Biochemist: The target is the TrmB N-terminal domain-containing transcription regulator from Halalkalicoccus.

Target sequence: MNEKKEYMSNAGRKPRVTDDELIDTIRQLTDTNENIVVTTPEITDELPIAQRSVYDRLIKLNDEERVQKKKVGARAIVWWVNADE

Starting antibody Fv, numbered sequentially along each chain: VH: QVQLVQSGAEVVKPGASVKVSCKASGYDILIQITHWVRQAPGQGLEWIGSIVALLGIMNYAQKFQGRATLTVDTSISTAYMELSRLRSDDTAVYYCTRFVFSPTIRRYVWGKGTTVTVSS VL: DIVMTQTPLSLSVTPGQPASISCKSSQSLVSSYGNTYLSWYLQKPGQSPQSLIYKASNRASGVPDRFSGSGSGTDFTLKISRVEAEDVGVYYCGQSFRGTLTFGSGTKVEIK

Modelled complex:
């Protein structure tokens, strides 16, 4: 019963990483002021999916206002999640 | 590989200001926190403040509120700490430090320090 | 401000013997995700500080396994299982929780 409730999707191939897990990865990486923002490669290093998939998911989460982004110089995007206190 | 290169020693008079620089290489200084810490002769480490240039977030120790100003020039990857209204007890070595977080490195990287002497 | 209380202020240790340093914080250093933001640093004579331990118990890159950190919430310990001549210097604990970085007063370690 509990295992079936944990799977709300009936797709043949489940996402290896959920949106909540992606957001939690960002939160863990930015848990203190030691890393306030993270890059796509830094997030990818903690996850079992390809960097392109991480990027595409982050763009979608940003469109939904669940993840914040900023372009840094010409070369990089940094990501963070607003903290609830 | 991250290195922090600090400006050279300064001798200043009481009442003046000093501005110490800290140039980062290896990682983009914009997206990481830079801390400033000083050490008076024979004394322990004293935190001055921190800056994250990307987010415009600065934190200052209460003792340094209103006297210390932290800035970053991202075009030359350099952080600055300016301390005003100097007194003889501001004589210290001033360090910049940054916590490097990567798959292979998790540690504070420290500059070699800048000696500031306030001669009375 | 979070106050860090470090004991002892100095240690004189016979080479090859263990050493232990205590650090107490005025507030919990544990984040909502269970990470503990307590670090240990060594400042060797004439040098800038260097990282030993981060997140209470993780050795920084290149730090020998004779160094270990432990602790919970507000009470932390650095242990050196066998002190060597190169371990001489001043040891600091420091907290990096929530935008600040404050230090204990330091523990000077010397060889007898």
């Amino acid at each position: 019963m509990n295992e079936k409730k944990e799977y709300m999707s009936n797709a043949g191939r489940k996402p290896r990483v959920t949106d909540d897990e992606l957001i939690d990865t960002i939160r863990q990486l930015t848990d203190t002021n030691e890393n306030i923002v993270v890059t796509t490669p830094e997030i990818t290093d903690e996850l079992p999916i390809a960097q392109r998939s991480v990027y595409d998911r982050l763009i979608k989460l940003n469109d939904e206002e669940r993840v914040q982004k900023k372009k840094v110089g010409a070369r990089a995007i940094v990501w963070w999640v607003n903290a609830d206190e | 590989q991250v290195q922090l290169v600090q400006s050279g020693a300064e001798v200043v008079k009481p009442g003046a200001s000093v501005k110490v620089s800290c140039k980062a290489s290896g990682y983009d200084i914009l997206i990481q926190i830079t801390h400033w810490v000083r050490q008076a002769p024979g004394q322990g480490l004293e935190w001055i403040g921190s800056i994250v240039a990307l987010l415009g977030i600065m934190n200052y120790a209460q003792k340094f509120q209103g006297r210390a100003t932290l800035t970053v020039d991202t075009s030359i990857s350099t952080a600055y700490m300016e301390l005003s209204r100097l007194r003889s007890d501001d004589t210290a070595v001033y360090y910049c430090t940054r916590f490097v977080f990567s798959p292979t490195i998790r540690r504070y990287v420290w500059g070699k320090g800048t000696t500031v002497t306030v001669s009375s | 401000d979070i106050v860090m209380t470090q004991t002892p202020l100095s240690l004189s240790v016979t080479p090859g013997q263990p050493a232990s340093i205590s650090c107490k914080s005025s507030q919990s250093l544990v984040s909502s995700y269970g990470n503990t933001y307590l670090s240990w640093y060594l400042q060797k004579p004439g040098q800038s500080p260097q990282s030993l331990i981060y997140k209470a118990s993780n050795r920084a890159s290149g730090v020998p396994d004779r160094f270990s950190g432990s602790g919970s919430g507000t009470d932390f310990t650095l242990k050196i299982s066998r002190v060597e001549a190169e371990d001489v210097g001043v040891y600091y604990c420091g907290q990096s929780f929530r935008g600040t970085l404050t230090f204990g007063s330091g523990t000077k370690v010397e060889i007898k």

Structural biologist: Every structure and binding outcome here is a computed prediction, not a measurement.

Biochemist: Is there any binding penalty from VH I31R with VL G99N?

Structural biologist: None is predicted, and no bonus either, so the starting design remains the running best. VH Ile31 sits against target Val37, Val72 and Val78, while VL Gly99 grazes target Asn33. The variant has no reliable pose, so its contacts can't explain the tie.

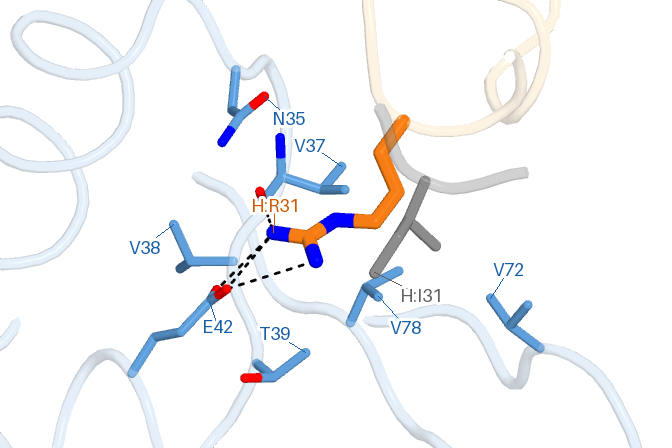
VH I31R near target Val37, Val72 and Val78, with the old side chain gray, the new one orange and target residues blue. In every panel, a dashed line is a polar contact in that particular model; the discussion ignores those that don't recur across predictions.

Biochemist: Could VH Q32Y and R107K with VL G99N boost binding?

Structural biologist: Yes, they likely do, and all three carry forward. In CDR-H1, Gln32 only brushes target Asn35, whereas the longer Tyr32 packs against Asn35 and Glu42 and hydrogen-bonds to Glu42. That may be the gain, though it isn't isolated. VH 107 makes no steady contact either way, and VL Asn99 just skims target Glu34 and Ile36.

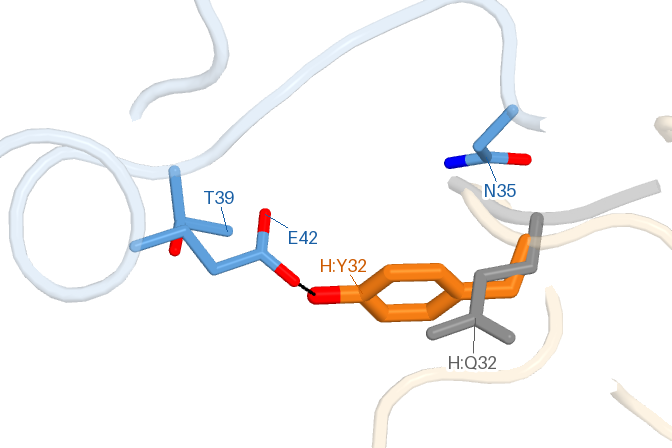
VH Q32Y with target Asn35, Thr39 and Glu42.

Biochemist: How would VH L54Y with VL S31E and N99K change the interaction?

Structural biologist: They are predicted to weaken it, so we keep the running best. VH Leu54 rests on target Val37 and Lys70, VL Ser31 hydrogen-bonds to target Asp31, and VL Asn99 is peripheral. A glutamate might repel that aspartate, but the variant's placement is too uncertain to tell.

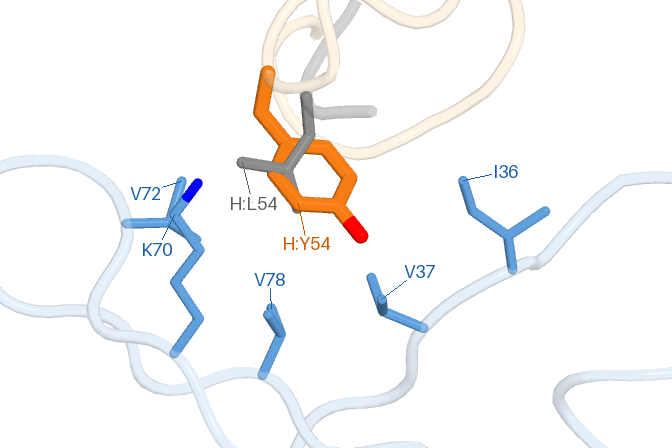
VH L54Y with target Val37, Lys70, Val72 and Val78.

Biochemist: Rate VH V52Y with L55Q: helps, hurts or neutral?

Structural biologist: The pair hurts in the prediction and is dropped. Both original CDR-H2 residues lean on target Ile36. A bulky tyrosine and a polar glutamine may suit that greasy surface less well, although no trustworthy pose emerges.

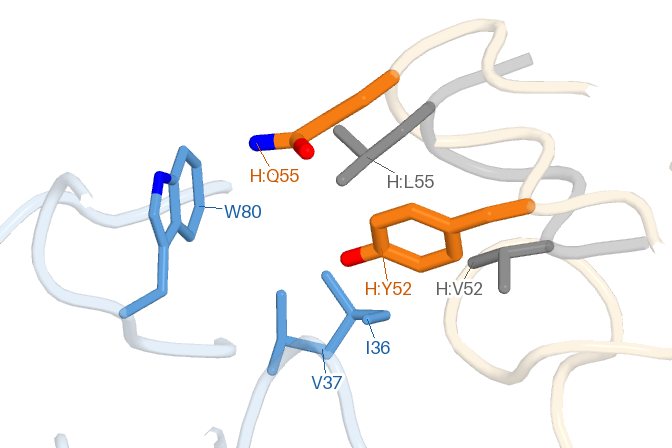
VH V52Y and L55Q with target Ile36, Val37 and Trp80.

Biochemist: What consequence do VH L54V and VL R98N have for binding?

Structural biologist: Predicted binding becomes much stronger, making this the running best. VH Leu54 lies against target Val37 and Lys70; Val54 packs on Val37 and Val78 and makes a backbone hydrogen bond to Lys70. VH Leu30 gains target Val72, and VH Leu55 gains Val37 and Trp80, though some packing on target Glu42 and Asp45 goes. The smaller valine perhaps lets the loops settle closer. VL 98 has no steady contact before or after, but could still contribute.

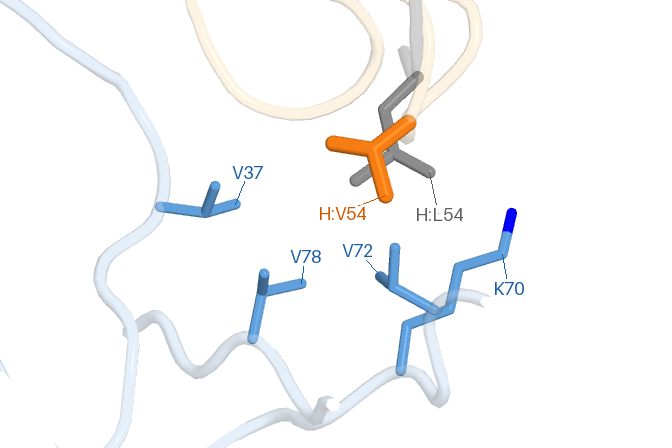
VH L54V with target Val37, Lys70, Val72 and Val78.

Biochemist: Is there a penalty for VH Y108W with VL Y37F?

Structural biologist: None; the model shows a bonus, and both stay. VH Tyr108 hydrogen-bonds to target Glu34, which Trp108 hardly reaches. In CDR-L1, Phe37 keeps the tyrosine's packing on target Asp31 and Glu34 but loses its hydrogen bonds to Asp31. Those bonds seem dispensable, but the contacts don't explain the improvement.

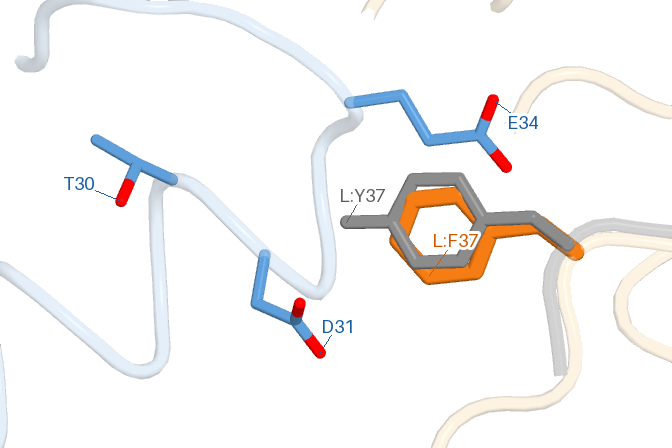
VL Y37F with target Thr30, Asp31 and Glu34.

Biochemist: Could VH V52L and G56D with VL N35F strengthen binding?

Structural biologist: Yes, that is the prediction, and this becomes the running best. VH Leu52 keeps the valine's contact with target Ile36, and VH Ile33 now packs on target Asn35 and Ile36. VL Phe35 trades hydrogen bonds to target Asp31 and Thr32 for packing on Asp31. VH 56 has no lasting contact either way. Closer nonpolar packing may be responsible, but no single mutation can take the credit.

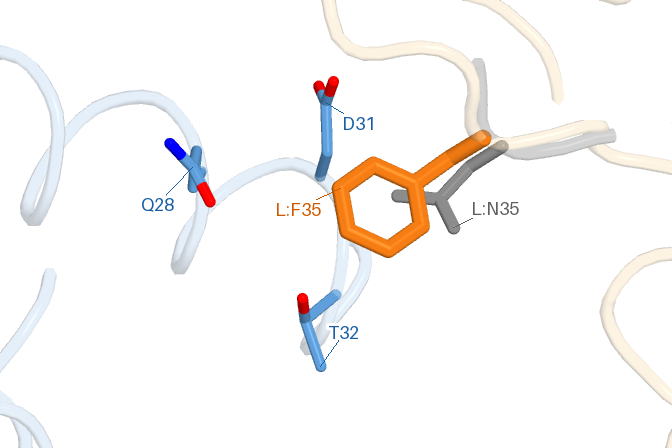
VL N35F with target Gln28, Asp31 and Thr32.

Biochemist: How would VH F101V with VL F37Y and K55Y affect the interaction?

Structural biologist: They would likely weaken it, so they are left out. VH 101 moves from target Thr32 to Asn33, and VL Tyr37 recovers its hydrogen bonds to target Asp31. VL Lys55 bonds to the backbone of target Asp31 and Thr32 and forms a salt bridge with Glu34; Tyr55 keeps only the Thr32 bond. Losing a positive charge beside this acidic surface is a plausible cost.

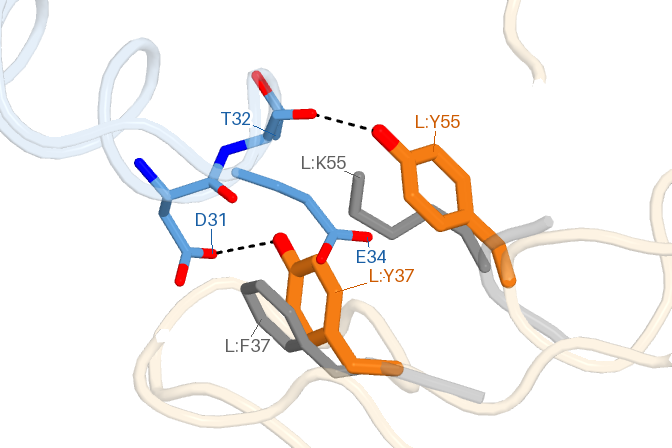
VL F37Y and K55Y with target Asp31, Thr32 and Glu34.

Biochemist: Do VH F99W and VL F35N help, hurt or do nothing?

Structural biologist: They hurt predicted binding badly, and neither is kept. In CDR-H3, Phe99 contacts target Asn33 and Glu34, but Trp99 only Glu34. VL Asn35 replaces packing on target Asp31 with hydrogen bonds to Gln28 and Asp31. VH Ile31 and Ile33 both lose target Asn35, suggesting a disturbed fit along that loop.

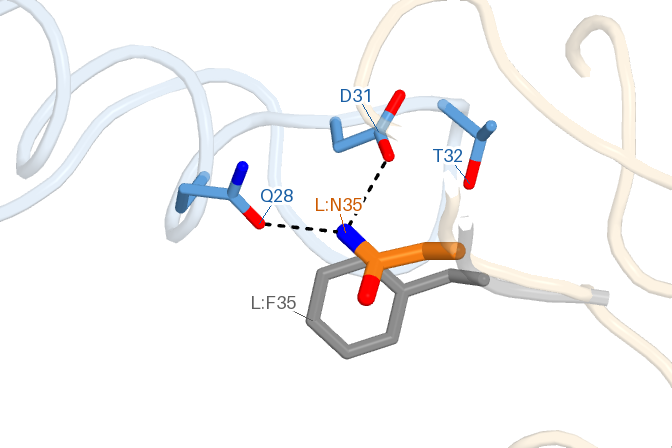
VL F35N with target Gln28, Asp31 and Thr32.

Biochemist: What do VH L30M and L55T do to binding?

Structural biologist: Modelled binding becomes weaker, and the running best stands. Met30 touches target Val72 just as leucine does. Thr55 retains target Trp80 but loses Val37, so the shorter, more polar side chain may cover that patch less well.

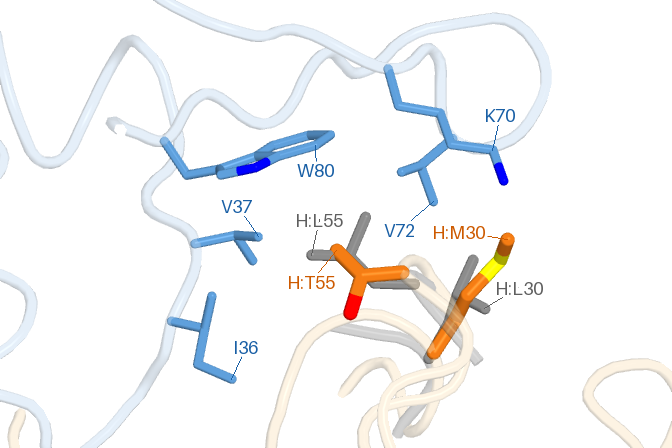
VH L55T and L30M with target Val37, Val72 and Trp80.

Biochemist: Any penalty from VH L55W with VL Y33S and F35R?

Structural biologist: Yes, a large predicted penalty, so none is adopted. VH Leu55 spans target Val37 and Trp80. VL Tyr33 lies along the target helix at Asp24, Arg27 and Gln28, hydrogen-bonding to Asp24, and VL Phe35 covers target Asp31. Removing both rings could strip away that packing, but the variant cannot be placed with confidence.

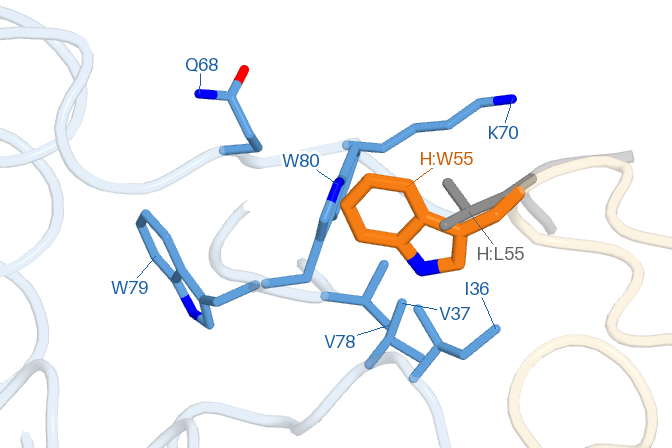
VH L55W, laid onto the earlier design's pose, with target Val37, Lys70 and Trp80.

Biochemist: Could VH I33L, L52F and W108Y improve binding?

Structural biologist: No, they likely reduce it, and we set them aside. Phe52 spreads from target Ile36 onto Asn35 and Val37, and Tyr108 regains its hydrogen bond to target Glu34. However, Leu33 swaps packing on target Asn35 and Ile36 for a backbone hydrogen bond to Asn35, and VH Val54 loses target Val37. The new contacts apparently don't repay the lost fit.

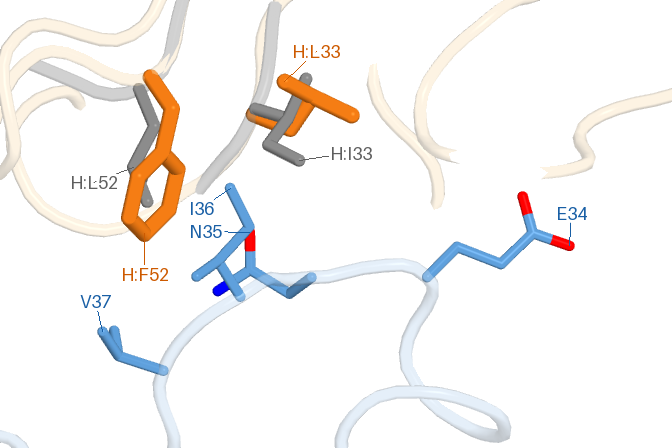
VH L52F and I33L with target Asn35, Ile36 and Val37.

Biochemist: How would VH I33E and L55S with VL S96G alter the interaction?

Structural biologist: They are expected to weaken it greatly, leaving the running best unchanged. VH Ile33 and Leu55 supply hydrophobic packing on target Ile36, Val37 and Trp80, which polar replacements would probably serve poorly. Glycine also lacks the hydroxyl that VL Ser96 offers target Glu34. With no dependable pose, this is only inference.

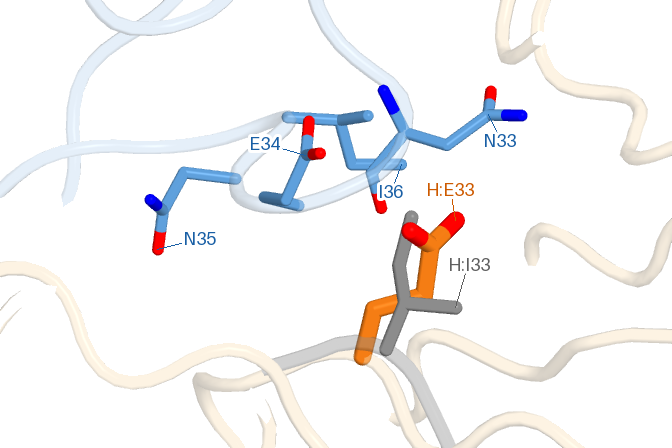
VH I33E with target Glu34, Asn35 and Ile36.

Biochemist: How do you rate VH L55W with F99H?

Structural biologist: The pair hurts considerably in the model and is discarded. Trp55 keeps target Val37 and Trp80 and adds Lys70, while His99 keeps Glu34 but loses Asn33. The pose shifts, VH Ile31 and Ile33 let go of target Asn35, and VH Val54 leaves Val37. Extra bulk at VH 55 may displace its neighbours, though His99 could equally be responsible.

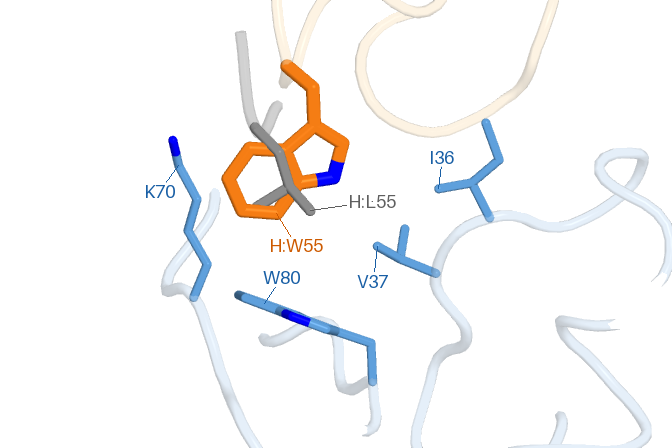
VH L55W with target Val37, Lys70 and Trp80.

Biochemist: What follows from VH F101Q with VL Y33Q and F37N?

Structural biologist: Predicted binding becomes far weaker, so these are not kept. VH Gln101 gives up target Thr32 and merely grazes Leu29 and Asn35. VL Gln33 touches target Arg27 and Asp31 but loses Asp24 and Gln28, and VL Asn37 retains little of the ring's packing. VH Arg106 gains a salt bridge with target Glu46, seemingly too little to replace the aromatic surfaces.

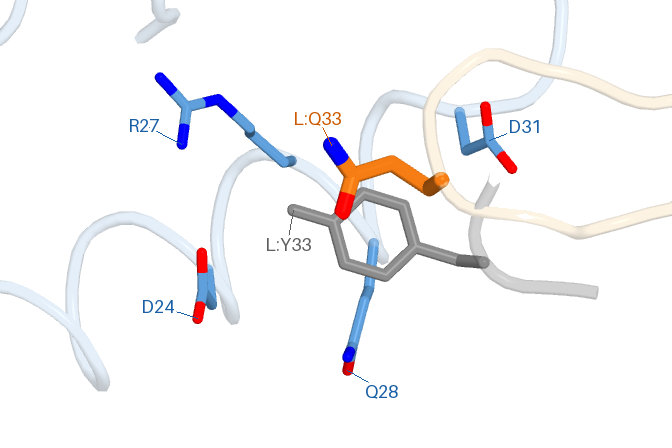
VL Y33Q with target Asp24, Arg27, Gln28 and Asp31.

Biochemist: Is there a binding penalty from VH L30I with VL S96Y?

Structural biologist: Yes, a heavy one is predicted, and the running best holds. VH Ile30 still meets target Val72. In CDR-L3, Tyr96 packs against target Glu34 instead of hydrogen-bonding to it. VH His35 picks up a bond to Glu34, but VL Lys55 loses its salt bridge and its bonds to the target backbone. The large ring probably disrupts this polar network.

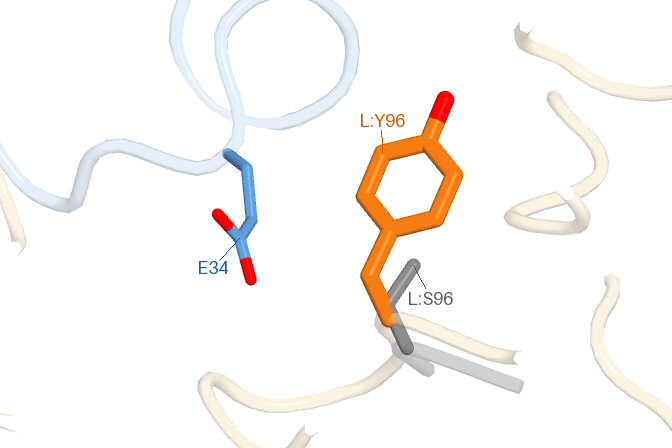
VL S96Y with target Glu34.

Biochemist: Which design is best overall?

Structural biologist: The one from step seven, with VH Q32Y, V52L, L54V, G56D, R107K and Y108W, and VL N35F, Y37F, R98N and G99N. Its interface is confidently modelled, and it is predicted to bind far better than the start.

Final sequence: VH: QVQLVQSGAEVVKPGASVKVSCKASGYDILIYITHWVRQAPGQGLEWIGSILAVLDIMNYAQKFQGRATLTVDTSISTAYMELSRLRSDDTAVYYCTRFVFSPTIRKWVWGKGTTVTVSS VL: DIVMTQTPLSLSVTPGQPASISCKSSQSLVSSYGFTFLSWYLQKPGQSPQSLIYKASNRASGVPDRFSGSGSGTDFTLKISRVEAEDVGVYYCGQSFNNTLTFGSGTKVEIK

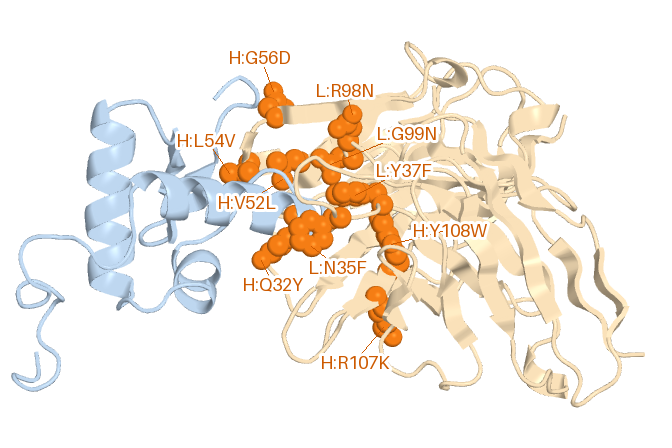
The final complex, with the target pale blue, the binder pale orange and side chains that differ from the start as orange spheres.

Biochemist: So what does this target want from a binder?

Structural biologist: The predictions favor medium-sized aliphatic residues over target Ile36, Val37, Val72, Val78 and Trp80: VH Leu30, Ile31, Ile33, Leu52 and Leu55, with a compact valine at VH 54. They favor aromatic rings along the target's Asp24 to Glu34 stretch: VL Tyr33, Phe35 and Phe37, and VH Phe99 and Phe101. Polar contacts are selective, with VL Lys55 and Ser96 holding target Glu34, VL Ser31 bonding to target Asp31, and VH Tyr32 reaching target Glu42.

Since the mutations come in groups, the warnings are tentative. The predictions argue against polar or bulky replacements at VH 55, swapping out those rings, and disturbing the lysine and serine beside target Glu34. They also discourage adding hydrogen bonds at the expense of packing.